User: The target is a Knr4/Smi1-like domain-containing protein.

Target sequence: MATEIPGLAQLWHNLATWLAEHAPGDYESLLPGASEGEIKRLEDGLGFSVHEDVRTTLRLHNGVTMRRASTEPGAFVLGYSLLDVNGILGAYRDLVSMVEDAREEGEEELVVGRIADSRWVPLAQNMSGDLLFVDHRYHYAGEIGEISFGDPEYRMLWPRMDLMMADLCNSVKARIPVTAVPRVPSLHEGRMLEWHVRSAQE

Starting minibinder sequence: MSLEEKKKELKKLLEKEGPDYEEVFKLAEEILDILGDKKYKILNRYAFRVYKRAGEIGLNAFKKIVYIIIKLK

Predicted complex (target, then binder):
């Protein structure tokens, strides 16, 4: 059952169609796809090729208009705004700098592969500066992780981006929590998605 | 200045009107050096970089880390 979902591009289409109808502010936040030149510039800045799921996503949408205030759309992925190529590179450089600081302080074991890693490619960022990322480490390639810097230990949320997108689509259509985390969608003023943490007593 | 006095000063610098976030960062680093907390020294530097790069998003991240530093033992 879990392996018989639509392809990633179709899942993006399904979500965008739902957003256009139910959360038009979020739909309008979607930017056009990145050019092949922009994707090459991303890979040059990373120093390695991006996972095909990242490439597919960027070809469809080069991020969103970044949410900068709680009243603005653009954070329909669990309160995260999808980054464009420049945003991915900026957040990536922040992570690499953290890895370099960890080496200088002799703390690689506490940081690398736990809080930051030079093989994590940022996917989205929220208003608290937390990241969703696509793992590019050999044994973890394509996994979707979340890192909150206020409680800094990463979590693997989905093993593949198609599963993430399917979970999001099911969640928003049925108004149920995503399966990966206890986060529940609601519509704000018929315009955009908001996400909240389900109370443990609900 | 004692560690507890530095923490009180850090909170004061952070909560005043128009904070100087360079000054906040530097005092936070002093506190962390006294504590020997290399993990949060790394996180403080990260959060300050995100603040410099990402405006309001980065400021939220930085304030969150600084409030944690104020409470460290």
């Amino acid at each position: 059952m879990a392996t018989e979902i639509p392809g990633l591009a179709q899942l993006w289409h399904n979500l965008a169609t739902w957003l256009a109808e139910h959360a038009p502010g979020d739909y309008e936040s979607l930017l056009p796809g990145a050019s092949e030149g922009e994707i090459k510039r991303l890979e040059d800045g990373l120093g390695f090729s991006v996972h095909e799921d990242v490439r597919t996503t960027l070809r469809l949408h080069n991020g969103v208009t970044m949410r900068r205030a709680s009243t603005e759309p653009g954070a329909f992925v669990l309160g995260y705004s999808l980054l464009d190529v420049n945003g991915i590179l900026g957040a990536y450089r922040d992570l690499v700098s953290m890895v370099e600081d960890a080496r200088e302080e002799g703390e690689e074991e506490l940081v690398v592969g736990r809080i930051a890693d030079s093989r994590w490619v940022p996917l989205a960022q929220n208003m608290s500066g937390d990241l969703l990322f696509v793992d590019h480490r050999y044994h973890y390639a394509g996994e979707i992780g979340e890192i909150s810097f206020g409680d800094p230990e990463y979590r693997m949320l989905w093993p593949r981006m198609d599963l993430m997108m399917a979970d999001l689509c099911n969640s928003v259509k049925a108004r149920i929590p995503v399966t990966a985390v206890p986060r529940v969608p609601s519509l704000h003023e018929g315009r955009m998605l908001e996400w909240h943490v389900r109370s443990a007593q609900e | 200045m004692s560690l507890e006095e530095k923490k009180k000063e850090l909170k004061k610098l952070l909560e005043k009107e128009g904070p100087d976030y360079e000054e906040v960062f530097k005092l936070a680093e002093e506190i962390l050096d006294i504590l020997g907390d290399k993990k949060y020294k790394i996180l403080n530097r990260y959060a300050f970089r995100v603040y410099k790069r990402a405006g309001e998003i980065g400021l939220n991240a930085f304030k969150k880390i600084v409030y944690i530093i104020i409470k460290l033992k």

Advisor: All structures and binding effects discussed here are computed predictions, not experimental findings.

User: So if I introduce K39L/Y40F/A54N into the binder, does binding go down?

Advisor: No, it is predicted to go up, and this variant becomes the running best. In a binder loop, Ala54 only brushes target Arg68, whereas the Asn54 amide hydrogen-bonds to target Gln125. In helix 3, Leu39 makes lighter contact with target Ile115 than Lys39 does, and Phe40 gives up a faint contact with target Pro152. The hydrogen bond may help, but no substitution is tested alone.

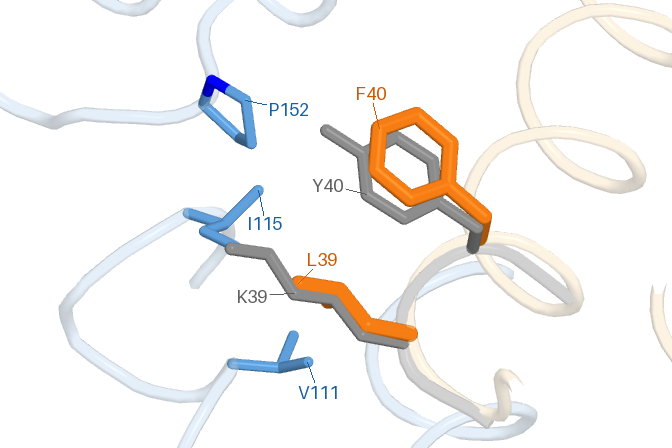
K39L/Y40F near target Val111, Ile115 and Pro152, with old side chains gray, new ones orange and target residues blue. Dashes in these pictures mark polar contacts in a single prediction; the description keeps to bonds found in a majority of the models.

User: Can I order R53K on that background without worrying about losing binding?

Advisor: No, predicted binding drops sharply. Like arginine, binder Lys53 forms a salt bridge with target Asp94 and a hydrogen bond to the target Gly90 backbone. However, it no longer rests against Gly90, and binder Asn54 and Ile57 lose their contacts with target Gln125. Arginine's broad, flat end may help seat this region in the present background.

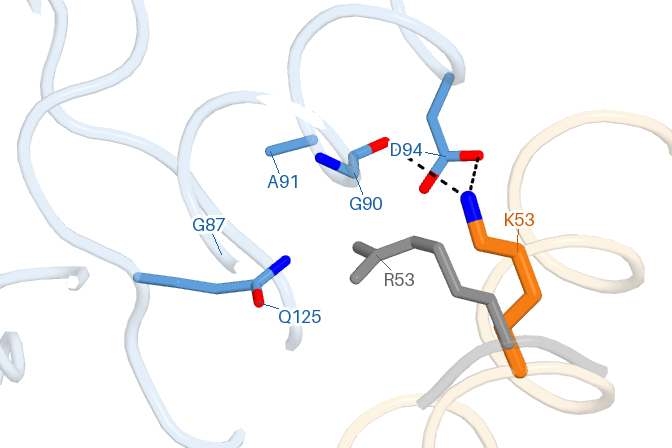
R53K with target Gly90, Asp94 and Gln125.

User: What happens to binding in the L35K variant?

Advisor: It is predicted to go down. Neither side chain at this helix 2 position keeps contact with the target, so the effect is presumably indirect. Binder Lys38 gains a hydrogen bond to the target Glu105 backbone, but binder Leu43, Asn54 and Ile57 lose contacts with target Met98, Gln125 and Met66, respectively.

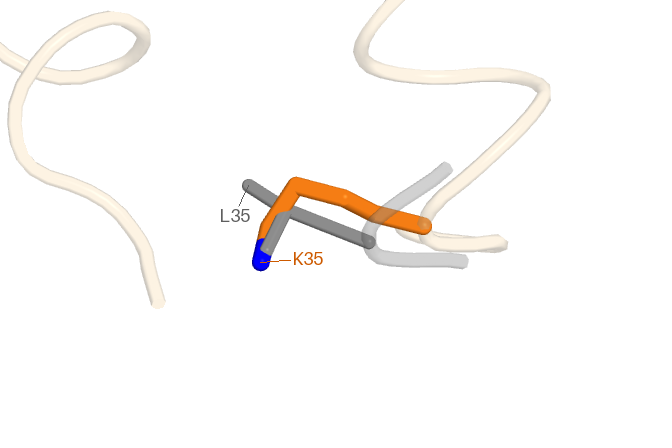
L35K, with no target residue near enough to draw.

User: Does the R49Y variant bind the target less or more avidly than the running best?

Advisor: Far less avidly, by prediction. Binder Arg49 lies against target Ser97 and forms a salt bridge with target Asp101. Tyrosine brings a bulky, uncharged ring that may fit this polar spot poorly, but the variant cannot be placed reliably on the target, so its contacts are unknown.

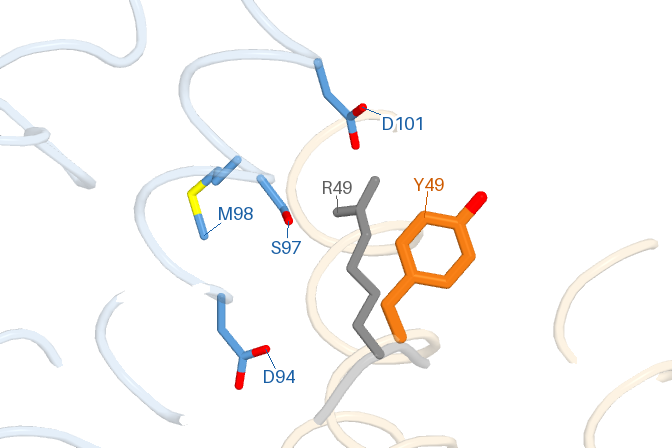
R49Y with target Ser97, Met98 and Asp101.

User: If I introduce R45F/V50I/E56K, does binding go down?

Advisor: Yes, predicted binding falls steeply. In the running best, binder Arg45 pairs with target Glu105, Val50 sits against target Asp94, and Glu56 grazes target Arg68. The variant has no dependable modelled arrangement. A lost salt bridge, crowding at position 50 and repulsion from Arg68 are all possible, and this trial cannot separate them.

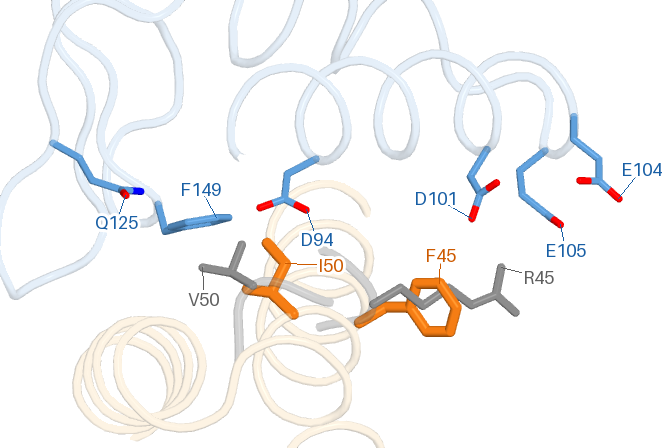
R45F/V50I with target Asp94, Asp101, Glu105 and Phe149.

User: Can I order I42Q without putting binding at risk?

Advisor: No, binding is expected to drop a great deal. Binder Ile42 nestles among target Met98, Asp101, Ala102, Glu105 and Glu107. Glutamine hydrogen-bonds to those glutamates and touches target Val111, but gives up the original packing. Binder Leu43 also leaves Met98, and Asn54 loses its bond to target Gln125. Despite its acidic neighbours, this site seems to favor a snug nonpolar fit.

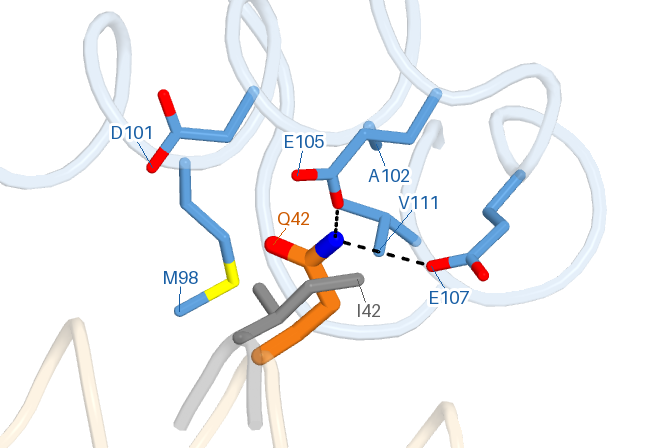
I42Q among target Met98, Ala102, Glu105, Glu107 and Val111.

User: What happens to binding with I42P/A61P/I68M?

Advisor: It is predicted to fall a long way, with no reliable bound structure. The substitutions replace the well-packed binder Ile42, along with Ala61 near target Ser128 and Gly129, and Ile68 against target Gly150. Proline lacks the backbone hydrogen that helices use for bonding, so helices 3 and 4 may be distorted, though no single substitution can be blamed.

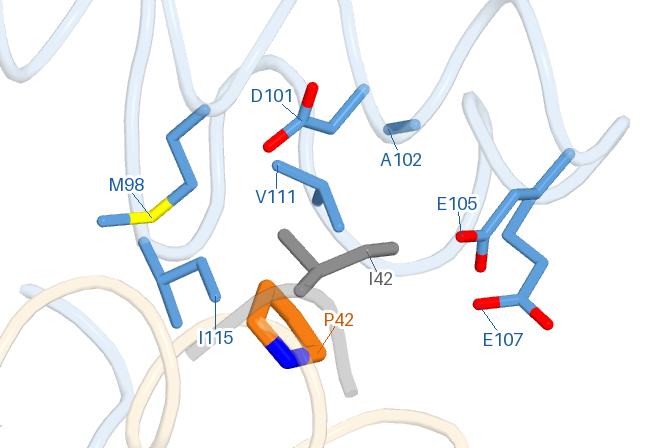
I42P with target Met98, Asp101, Ala102 and Glu105.

User: Would R45D/E56N/I65T bind less or more avidly than the running best?

Advisor: Much less avidly, according to the prediction. Binder Asp45 gives up the salt bridge to target Glu105 and puts a negative charge near target Asp101. Asn56 loses a light contact with target Arg68, as does Thr65 with target Phe149 and Gly150. Packing also shifts elsewhere. Charge repulsion is a plausible contributor, but it is not isolated.

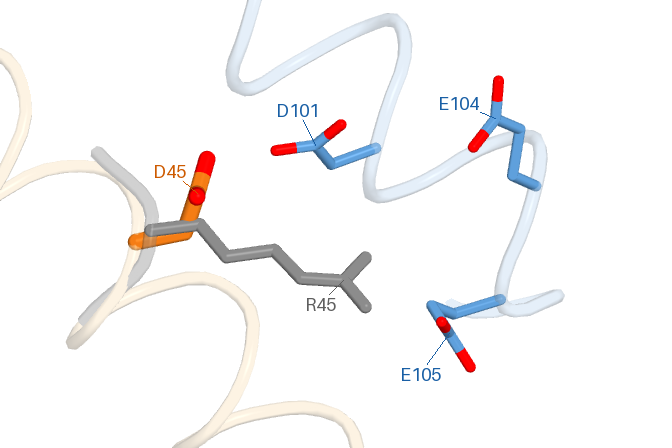
R45D with target Asp101, Glu104 and Glu105.

User: So if I introduce R53I, does binding go down?

Advisor: Yes, modelled binding drops heavily. Binder Ile53 makes no lasting target contact, so the salt bridge to target Asp94 and the hydrogen bond to target Gly90 disappear. Binder Asn54 also lets go of target Gln125. A short, branched hydrocarbon appears to lack the reach and charge this site favors.

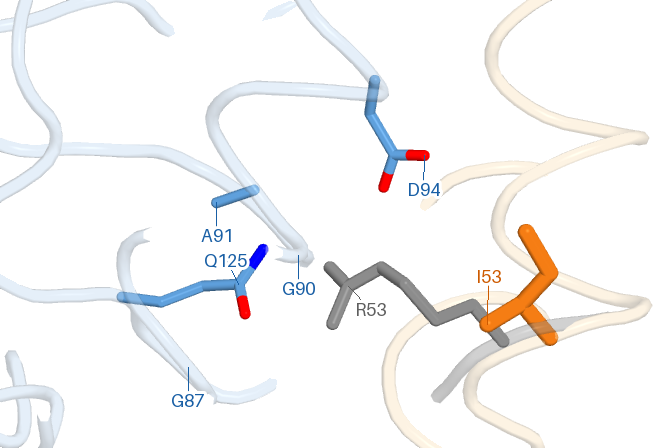
R53I with target Gly90, Ala91 and Asp94.

User: Can I order A61L without worrying about losing binding?

Advisor: Yes, binding is predicted to improve, and A61L joins K39L/Y40F/A54N in the running best. On helix 4, binder Ala61 only skims target Ser128 and Gly129, while leucine reaches target Phe149. Binder Tyr46 also gains contact with target Leu95, and Lys38 hydrogen-bonds to the target Glu105 backbone. The larger nonpolar side chain probably fills space beside the aromatic ring.

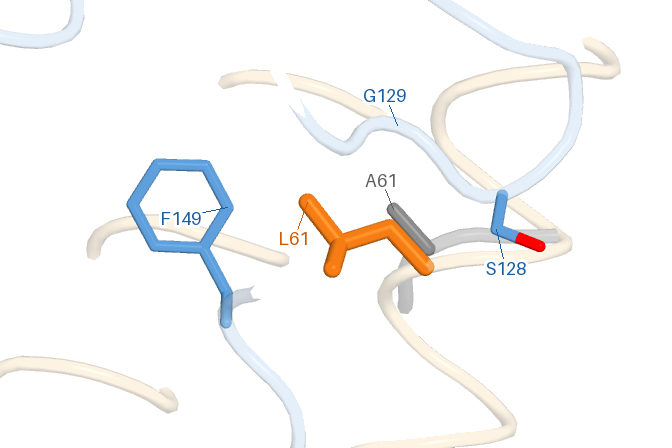
A61L with target Ser128, Gly129 and Phe149.

User: What happens to binding in the E56Y/N60S/L61V variant?

Advisor: It is expected to go down. Binder Tyr56 gains packing against target Met127, but the shorter Ser60 loses the hydrogen bond from Asn60 to that residue's backbone. Val61 still meets target Phe149, while binder Tyr46 slips off target Leu95. Reduced reach at positions 60 and 61 may outweigh the new contact, though their separate effects are unknown.

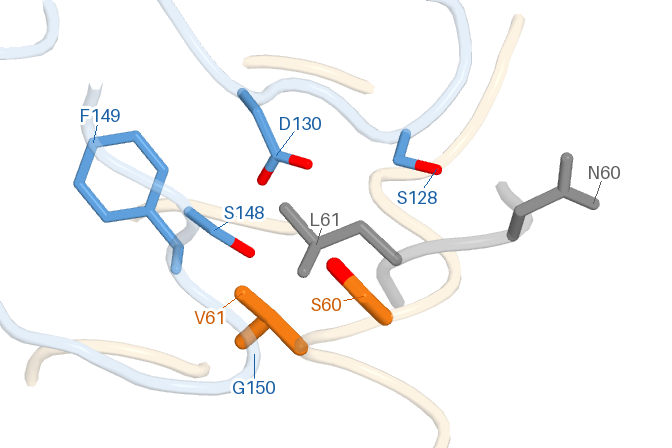
N60S/L61V with target Ser128, Asp130 and Phe149, the old binder overlaid on the new pose.

User: Does E56D bind less or more avidly than the running best?

Advisor: About equally avidly in the prediction, so it is not carried forward. Binder Asp56 turns a glancing contact with target Arg68 into a salt bridge. Meanwhile, binder Lys38 loses its hydrogen bond to target Glu105, and Lys64 moves off target Gly150. The gain and losses may cancel.

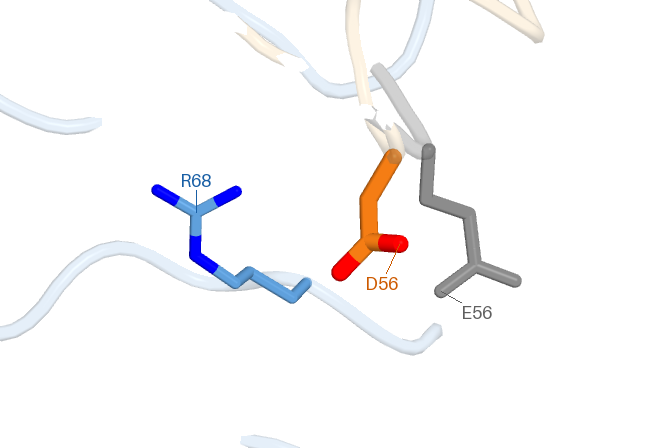
E56D with target Arg68.

User: If I introduce L43E/R49S/I57Y, does binding go down?

Advisor: Yes, it is predicted to drop. Binder Glu43 trades leucine's packing against target Met98 and Pro152 for contact with target Ile115 and a hydrogen bond to the Gly150 backbone. Ser49 loses the salt bridge to target Asp101. Tyr57 keeps target Gln125 and Met127 but exchanges Met66 for Asn126. Binder Lys41 also parts from target Glu105. The new contacts apparently do not repay the losses, but the cause cannot be narrowed to one substitution.

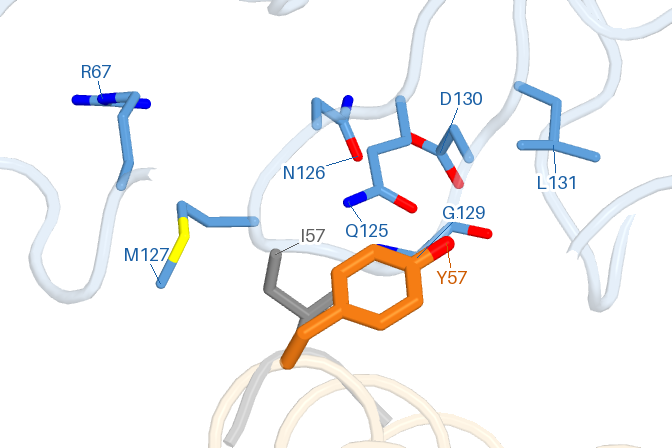
I57Y with target Gln125, Asn126 and Met127.

User: Can I order I42V/Y46K/E56R and expect to keep binding?

Advisor: No, computed binding is far weaker. Of the target residues around binder Ile42, valine retains only Met98. Lys46 still touches target Met98 and Phe149 but loses tyrosine's contacts with Asp94 and Leu95. Arg56 merely brushes target Arg68 and Met127. Thinner packing along helix 3 is a likely explanation, although the substitutions act together.

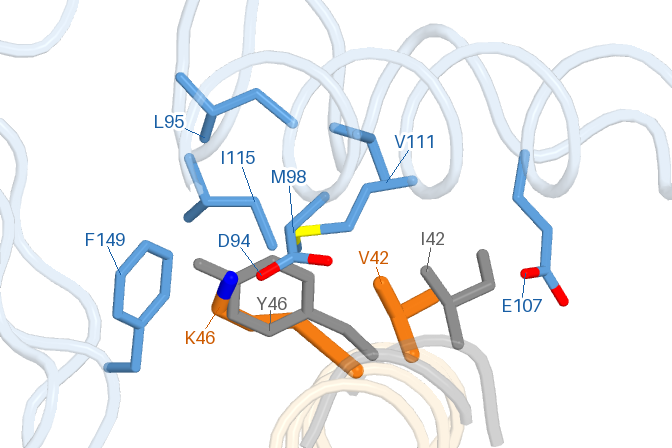
I42V/Y46K with target Asp94, Leu95, Met98 and Phe149.

User: What happens to binding in the N54E variant?

Advisor: It is predicted to stay about level, and the running best keeps Asn54. Binder Glu54 swaps the hydrogen bond to target Gln125 for a salt bridge with target Arg68, while binder Lys38 loses its hydrogen bond to target Glu105. The loop seems able to use either polar partner.

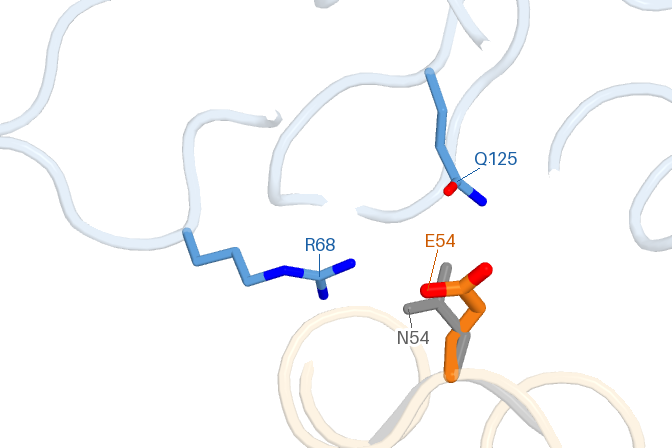
N54E with target Arg68 and Gln125.

User: Does K38P/R49A/R53K bind less or more avidly than the running best?

Advisor: About equally avidly, as modelled, so the running best stands. Binder Pro38 leaves target Glu105 and lies against Glu107 and Leu110. Ala49 loses target Ser97 and Asp101, while Lys53 keeps the polar links to target Gly90 and Asp94. Binder Lys41 loses its salt bridge, but Arg45 gains one with target Asp101, and Ile42 and Leu43 reach target Val111 and Phe149, respectively. These shifts may compensate, though the contacts do not fully explain why R53K is tolerated here and costly alone in the earlier background.

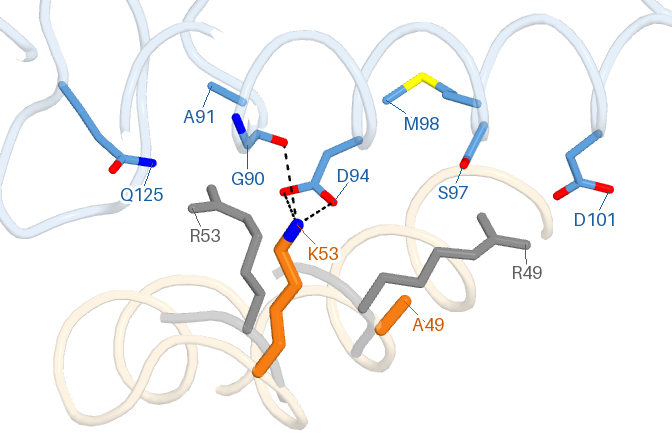
R49A/R53K with target Gly90, Asp94, Ser97 and Asp101.

User: Which design is best overall?

Advisor: The one carrying K39L/Y40F/A54N/A61L, which is predicted to bind far better than the start.

Final sequence: MSLEEKKKELKKLLEKEGPDYEEVFKLAEEILDILGDKLFKILNRYAFRVYKRNGEIGLNLFKKIVYIIIKLK

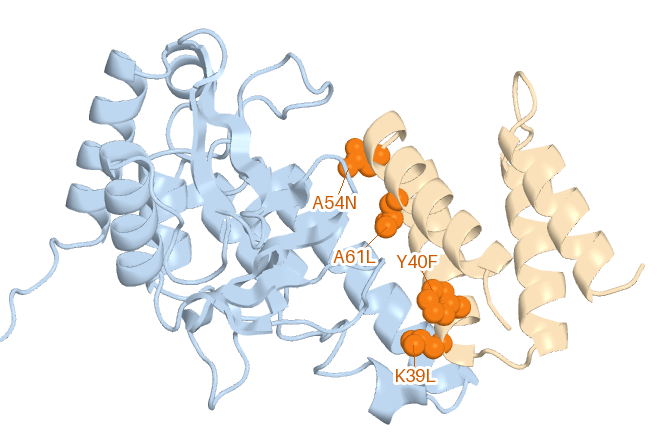
The final complex, with the target pale blue, the binder pale orange and the K39L/Y40F/A54N/A61L side chains as orange spheres.

User: What does this target want from a binder?

Advisor: The predictions favor a well-filled nonpolar centre. On binder helix 3, that means Ile42, Leu43 and aromatic Tyr46 around target Met98. On helix 4, it means Ile57 against target Met66 and Met127, and a leucine-sized side chain at 61 against target Phe149, the only gain traced to a single substitution.

Around that centre, they favor positive binder side chains facing target acids: Lys41 and Arg45 toward Glu105, Arg49 toward Asp101, Arg53 toward Asp94, and Lys64 toward Asp130. Alanine at 49 and lysine at 53 are tolerated in one combination. Binder position 54 accepts asparagine or glutamate, and Asn60 supplies a hydrogen bond to the target Met127 backbone.

They argue against glutamine at binder position 42, tyrosine at 49, isoleucine at 53 and lysine at 35, even though 35 lies outside the interface. Less directly, the combined trials caution against acids at 43 or 45, prolines at 42 or 61, and smaller side chains in the centre. An added polar contact does not by itself improve predicted binding, especially when it costs close packing.